# Side-chain requirements of a nanobody interface with a Bifidobacterium Clp protease

The site on this ATP-dependent serine Clp protease from Bifidobacterium posed a problem of mixed chemistry. Its strands presented aromatic and aliphatic side chains beside lysines, while the neighbouring helical surface was rich in charge. A binder had to cover the nonpolar surface without leaving buried polar groups unpaired.

Target sequence: MTKNTVMPCAADFESWTQEDEDKALEAAAEQMKVKHLIKDGSVWFLAPHGHIYKLPLALSIDDFARLSDLQSDTEQIQALKDMLTSFAGKDAVRQLAKEPVMVPMNILTDYGEIISKMQGADLGKSSASASSYAANMATE

Starting nanobody sequence: EVQLVESGGGLVQAGGSLRLSCVASGIDISSNALAWYRQPPGNERDWVATIVGSSTYYADSVKGRFTVSRDNAKNTLYLQMNSLEPEDTATYYCWDFDDGIWGQGTLVTVSS

Co-folded model of the target and the binder:
């Protein structure tokens, strides 16, 4: 029980509807959305407060393996912080640490999708499919 | 050689105004994402403002008092600082996200 925060009363809990919750969650999610673009070999993320987080499009083998093996959100956020330290420096990480946790989570989501697209949508039997893979990339 | 050079810092009374400039040489910053940071004495560098395209963004501590802008013809980034407070005392740096370079910094001292 927190003594120094705004305290809801019992009526507030009883009057809280699913519609109220959906609205509150939507508003919170909107405040945590990121935008991104790809430019000059990097993925650029614009946080809702205006700070930019830049990550490499061409990952080192170690960074790729680390991101691919992670199981928990906490581990993924730490990997993002480590990559930002290496790529953009400690000032970027200090700013990221001030963001609501859904901001780095949204960055990771978009980044993972972009990296997956670079690997190709279907990597099946990659050695046997080399010419097919090249043809698929050329149609884009 | 590529570099960013800040200027316009100095000593100013609380409530006063200063305009900082960051002139780029060796690169064209007209399309770049740019920012101002500041490093208070004895502290780490903190984000102040970002300009990207025509959009501007500010840290809560400076919102309403500071304005970031640029003049593409002069290849220059500006920070207009109004209603200065002693806690605005810091070395101010410009940052170019596209090129990953810092300026050398310009010292702003706000006396009470």
């Amino acid at each position: 029980m927190t003594k120094n925060t705004v305290m809801p009363c019992a009526a507030d809990f009883e009057s809280w509807t699913q519609e109220d919750e959906d609205k509150a969650l939507e508003a919170a999610a909107e405040q945590m959305k990121v935008k991104h673009l790809i430019k000059d070999g990097s993925v650029w993320f614009l946080a809702p407060h205006g700070h930019i987080y830049k990550l490499p499009l061409a990952l080192s083998i170690d960074d790729f393996a680390r991101l691919s093996d992670l199981q928990s959100d906490t581990e993924q956020i730490q990997a993002l912080k480590d990559m930002l330290t290496s790529f953009a420096g400690k000032d970027a990480v200090r700013q990221l640490a001030k963001e609501p946790v859904m901001v780095p989570m949204n960055i990771l989501t978009d980044y993972g999708e972009i990296i997956s697209k670079m690997q190709g949508a279907d990597l099946g039997k990659s050695s046997a499919s080399a010419s097919s893979y090249a043809a698929n990339m050329a149609t884009e | 050689e590529v570099q960013l050079v800040e200027s316009g810092g100095g000593l100013v009374q609380a409530g006063g105004s200063l305009r900082l400039s960051c002139v780029a040489s060796g690169i064209d910053i007209s399309s770049n994402a740019l920012a101002w940071y500041r490093q208070p004495p004895g502290n780490e560098r903190d984000w102040v403002a970002t300009i990207v395209g025509s959009s501007t963004y500010y840290a809560d501590s400076v919102k309403g008092r500071f304005t970031v802008s640029r003049d593409n013809a002069k290849n220059t980034l500006y920070l207009q600082m109004n209603s200065l407070e002693p806690e605005d005392t810091a070395t101010y740096y410009c940052w170019d996200f596209d090129d990953g370079i810092w300026g050398q910094g310009t010292l702003v001292t706000v006396s009470s």

All structures and effects on binding were computed, not measured. Residues are numbered sequentially along each chain, not by an antibody scheme. Each mutant was built from, and compared with, the best design so far, termed the parent.

## 1. F97→Y

Introducing F97→Y greatly improved predicted binding. Like phenylalanine, this CDR3 tyrosine lay against target W44 and I52 and made a backbone hydrogen bond to K54. The added hydroxyl may have suited a partly polar environment, but no new contact explained the gain. This mutant became the parent.

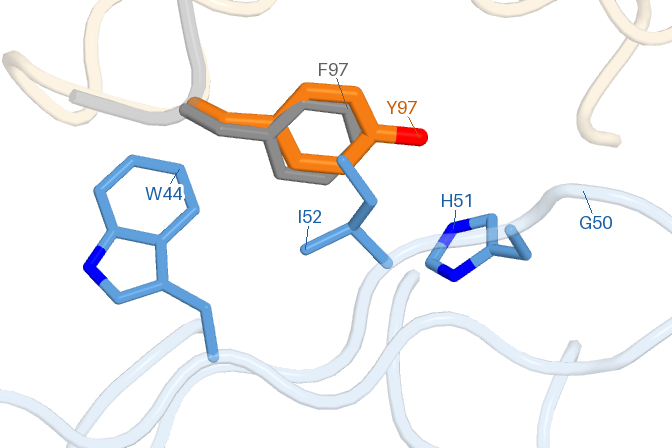
F97→Y beside target W44, G50, H51 and I52, with the old side chain gray, the new one orange and target residues blue. Dashes in these pictures mark polar contacts in a single prediction; only those that persist from model to model count as bonds in the text.

## 2. Y57→Q

The Y57→Q mutant seemed, in the model, to bind far less strongly than the parent. The CDR2 tyrosine had covered target L46, H49 and G50, a patch that flexible, polar glutamine perhaps suited poorly. No reliable placement emerged for the mutant.

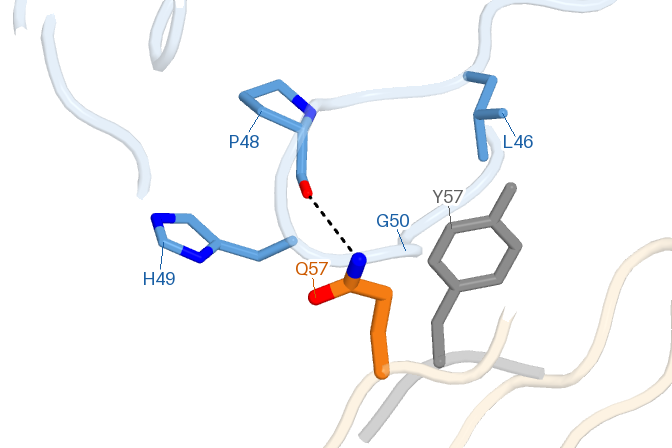
Y57→Q beside target L46, P48, H49 and G50.

## 3. N32→H and G100→Q

Evaluating N32→H with G100→Q suggested better predicted binding. CDR1 position 32 made no stable contact before or after. In CDR3, where glycine had also made none, Q100 hydrogen-bonded to the backbone of target F87 and rested against A88. These contacts offered a plausible explanation, although neither change was tested alone. Both were carried forward in the new parent.

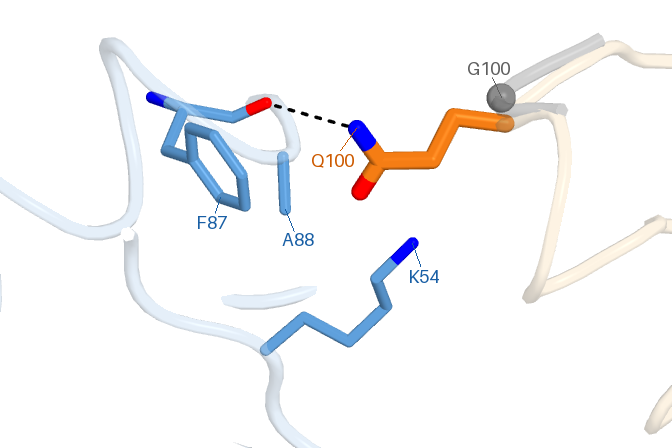
G100→Q beside target K54, F87 and A88.

## 4. Y97→W

Y97→W counted as a heavy loss for predicted binding. Tyrosine had fitted against target W44 and I52, whereas the tryptophan mutant could not be placed with confidence. Its larger, fused ring may have exceeded the available space.

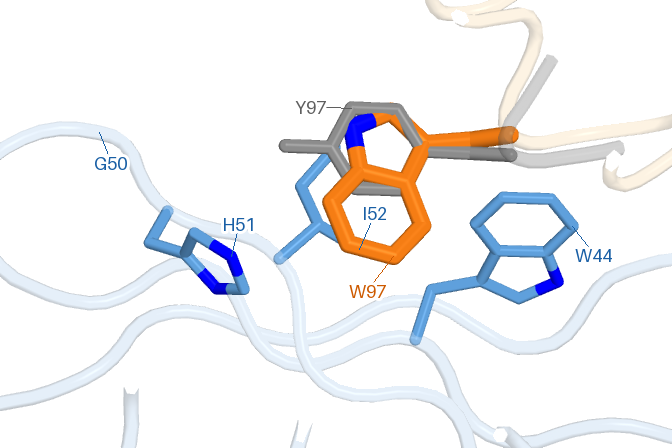
Y97→W beside target W44, G50, H51 and I52.

## 5. Y57→G

With Y57→G introduced, predicted binding was about the same. Glycine lost target L46 and only grazed H49 and G50, and binder Q100 no longer met target A88. However, binder Y37 gained packing with target D91, binder T50 with target G50, and binder Y58 formed a backbone-to-backbone hydrogen bond with target H49. This closer approach may have compensated for the missing ring. The parent was retained.

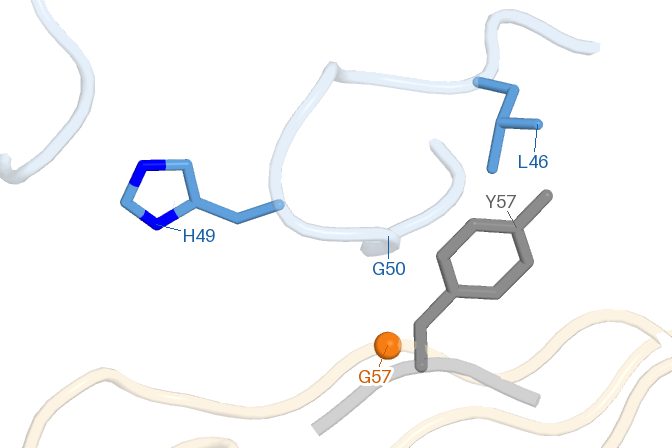
Y57→G beside target L46, H49 and G50.

## 6. Y57→W

The Y57→W mutant appeared far weaker than the parent in predicted binding. Tryptophan still covered target L46, H49 and G50, but contacts disappeared elsewhere: the hydrogen bond from binder Y37 to target H51, the salt bridge from binder R45 to target D91, and binder Q100's packing with target A88. The bulkier ring may have nudged the binder out of register.

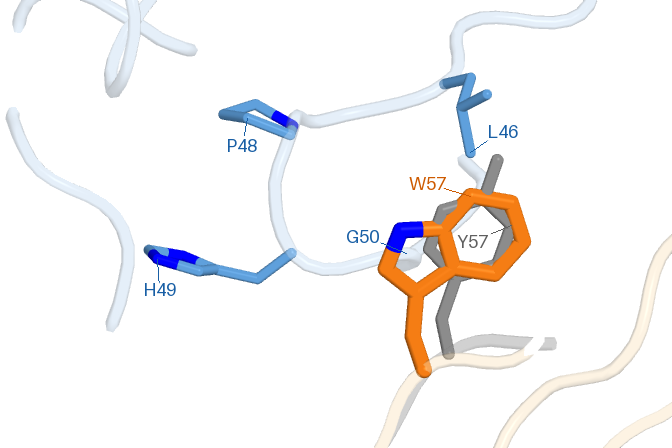
Y57→W beside target L46, P48, H49 and G50.

## 7. Y57→S and Y58→K

Calculations on Y57→S with Y58→K pointed to much poorer binding. The changes removed the ring over target L46, H49 and G50 and put a positive charge at a CDR2 position that had only brushed H49. The resulting complex was uncertain, and neither change could be singled out.

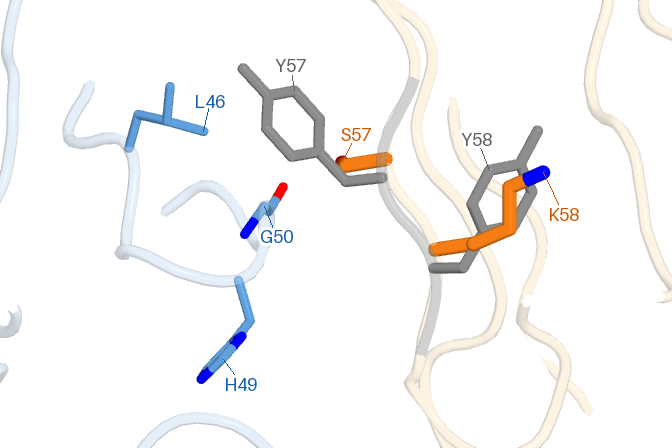
Y57→S and Y58→K beside target L46, H49 and G50.

## 8. Y58→T and D98→K

Y58→T with D98→K was judged a major setback for modelled binding, with no dependable arrangement found. Binder Y58 had been peripheral. D98, in CDR3, had formed a salt bridge with target K39, contacted W44 and hydrogen-bonded through its backbone to K54, despite lying near the like-charged D40. Placing lysine beside K39 was plausibly repulsive, although the two changes were not separated.

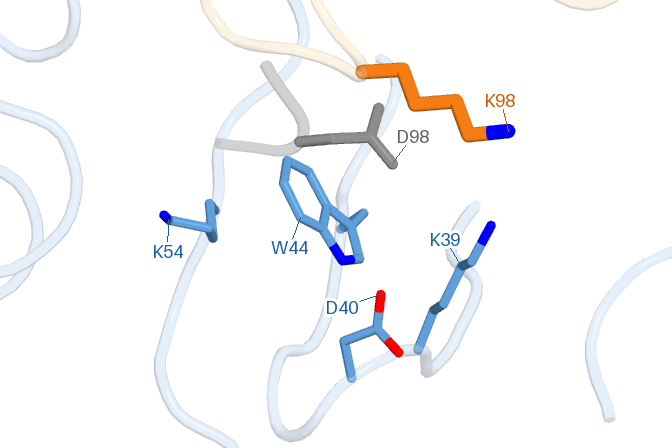
D98→K beside target K39, D40, W44 and K54.

## 9. Y58→H and Y97→P

Once Y58→H and Y97→P were introduced, predicted binding fell sharply and the binder's position became uncertain. Proline removed the ring that had met target W44 and I52, and it also constrains the backbone, which here had bonded to K54. A contribution from position 58, previously at the fringe of target H49, could not be excluded.

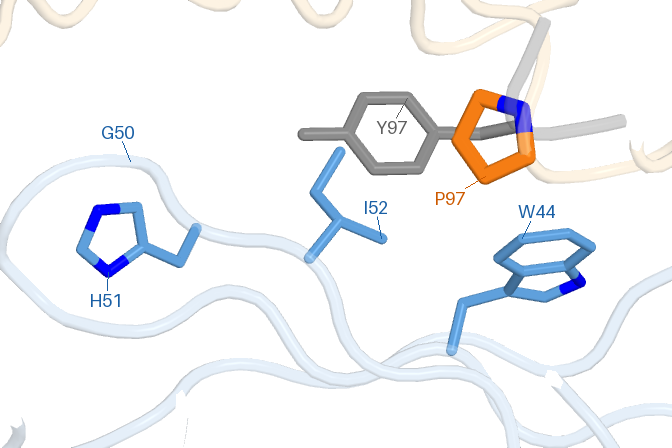
Y97→P beside target W44, G50, H51 and I52.

## 10. D98→Y

The D98→Y mutant seemed to bind much less strongly than the parent in silico, and yielded no trustworthy complex. Tyrosine removed the like charge near target D40, but also the salt bridge to K39. The lost ion pair, the added bulk or both presumably outweighed any relief.

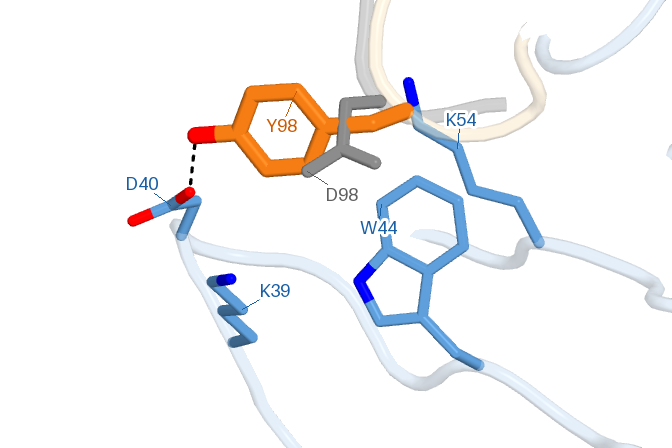
D98→Y beside target K39, D40, W44 and K54.

## 11. S31→F

Assessment of S31→F indicated far poorer predicted binding. Serine and phenylalanine alike made only marginal contact with target K39 from this CDR1 position, so the contacts did not explain the decline.

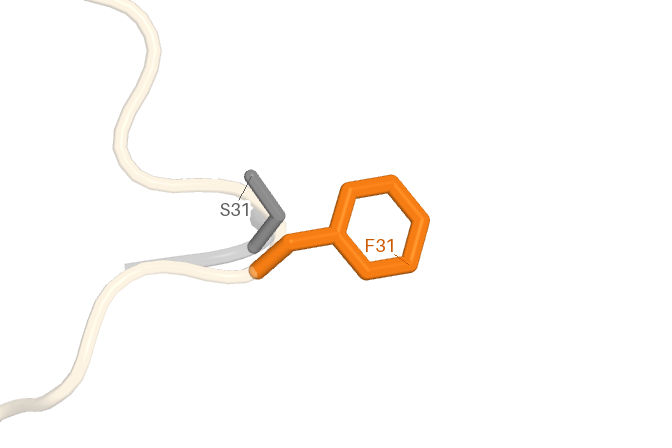
S31→F, with no target residue close enough to be drawn.

## 12. D98→F

D98→F amounted to a large loss in expected binding, and no convincing placement remained. Phenylalanine could not replace aspartate's salt bridge with target K39. Together with the tyrosine result, this suggested that charge or compactness mattered more here than extra aromatic surface beside target W44.

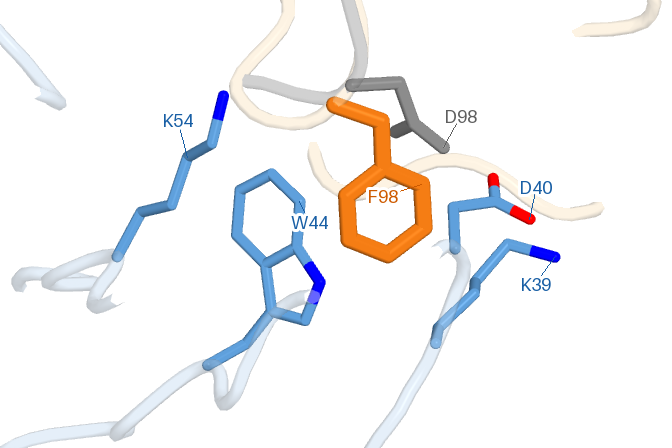
D98→F beside target K39, D40, W44 and K54.

## 13. Y57→V and Y97→H

When Y57→V and Y97→H were combined, predicted binding was severely impaired and the geometry unresolved. Valine offered less surface to target L46, H49 and G50, and histidine a smaller, more polar ring to W44 and I52. Either could have been responsible.

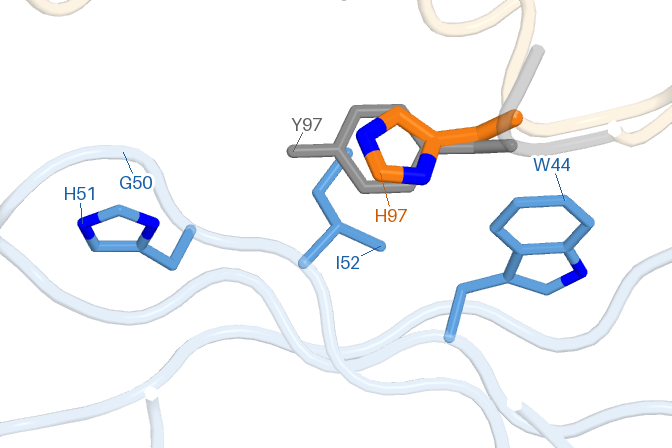
Y97→H beside target W44, G50, H51 and I52.

## 14. T50→Q

The T50→Q mutant appeared, by prediction, to bind far more weakly than the parent. This CDR2 glutamine kept threonine's hydrogen bond to the backbone of target G50 and added contact with I52, but binder Y57 lost its packing with target H49. The longer side chain may have disturbed a close fit.

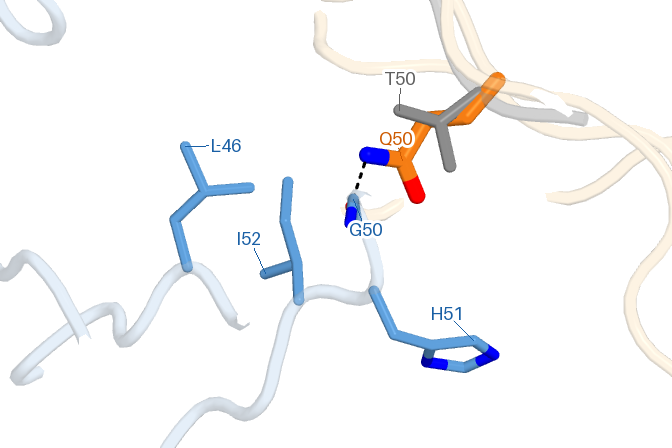
T50→Q beside target L46, G50, H51 and I52, with the old binder laid onto the new pose.

## 15. Y97→E

Modelling Y97→E suggested much poorer binding and gave no reliable pose. Glutamate replaced the ring against target W44 and I52 with a carboxylate, which was probably costly to bury on this nonpolar surface.

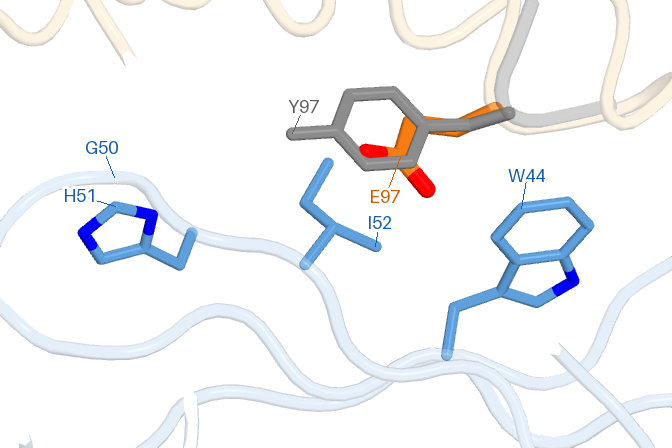
Y97→E beside target W44, G50, H51 and I52.

## 16. Y97→V and Q100→V

Y97→V with Q100→V ranked as a steep loss for predicted binding, leaving the complex poorly defined. Valine at 97 offered target W44 and I52 less surface than tyrosine, and valine at 100 lacked the amide to bond with the backbone of target F87. Their separate effects remained unknown.

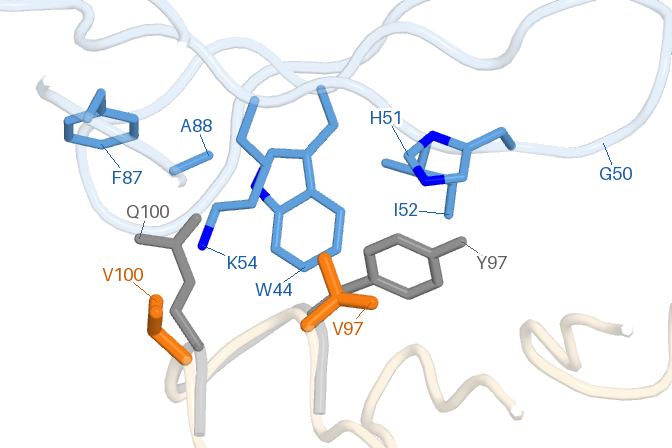
Y97→V and Q100→V beside target W44, I52, F87 and A88, with the mutant laid onto the earlier design's pose.

## 17. T50→F and Q100→W

With T50→F and Q100→W in place, predicted binding was far worse. The binder adopted a different pose, in which F50 met target L37, W44 and I52, and W100 met target D91, A92 and Q95. The new packing apparently did not compensate for the shift and the lost hydrogen bonds to the backbones of target G50 and F87.

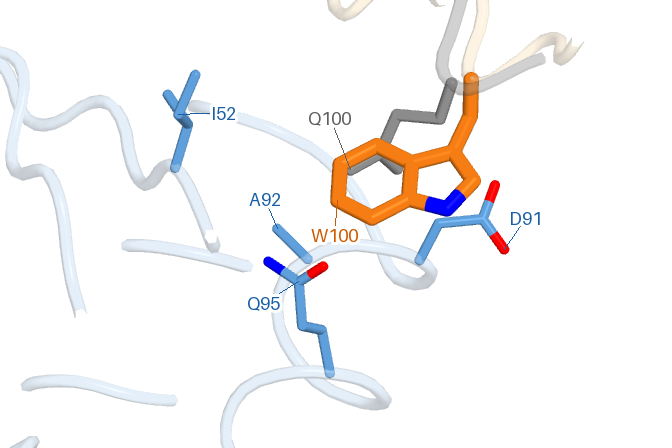
Q100→W beside target I52, D91, A92 and Q95, with the old binder laid onto the new pose.

## The best design and the preferences of the site

The best design was mutant 3, which carried N32→H, F97→Y and G100→Q. Its predicted binding was far better than that of the starting nanobody, and its interface was modelled with moderate confidence.

Final sequence: EVQLVESGGGLVQAGGSLRLSCVASGIDISSHALAWYRQPPGNERDWVATIVGSSTYYADSVKGRFTVSRDNAKNTLYLQMNSLEPEDTATYYCWDYDDQIWGQGTLVTVSS

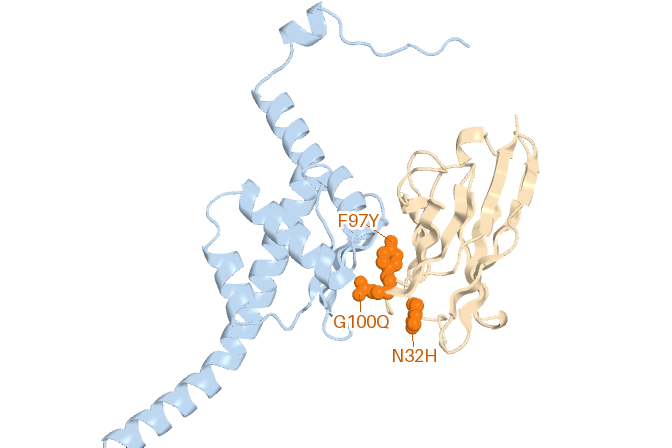
The final complex, with the target pale blue, the binder pale orange and side chains that differ from the start shown as orange spheres.

Much of the modelled interface came from framework residues that were never varied. Binder R45 formed a salt bridge with target D91, and binder D46 with target R94 and K98. Binder Y37 hydrogen-bonded to target H51, while binder W47 lay across target H49, G50, H51 and Q95. Binder E44 and W102 rested against target R94 and D91, respectively.

In the binder's loops, the predictions favored tyrosine at 97 against target W44 and I52, a small acidic residue at 98 facing target K39, and compact threonine at 50 bonding to the backbone of target G50. Position 57 favored tyrosine over target L46, H49 and G50, although glycine did about as well. Glutamine at 100, reaching the backbone of target F87, was favored only as tested alongside H32. The predictions argued against tryptophan at 57 or 97, glutamine at 50 or 57, glutamate at 97, aromatic rings at 98 and phenylalanine at 31. Overall, they favored closely fitting side chains with paired polar groups over added bulk.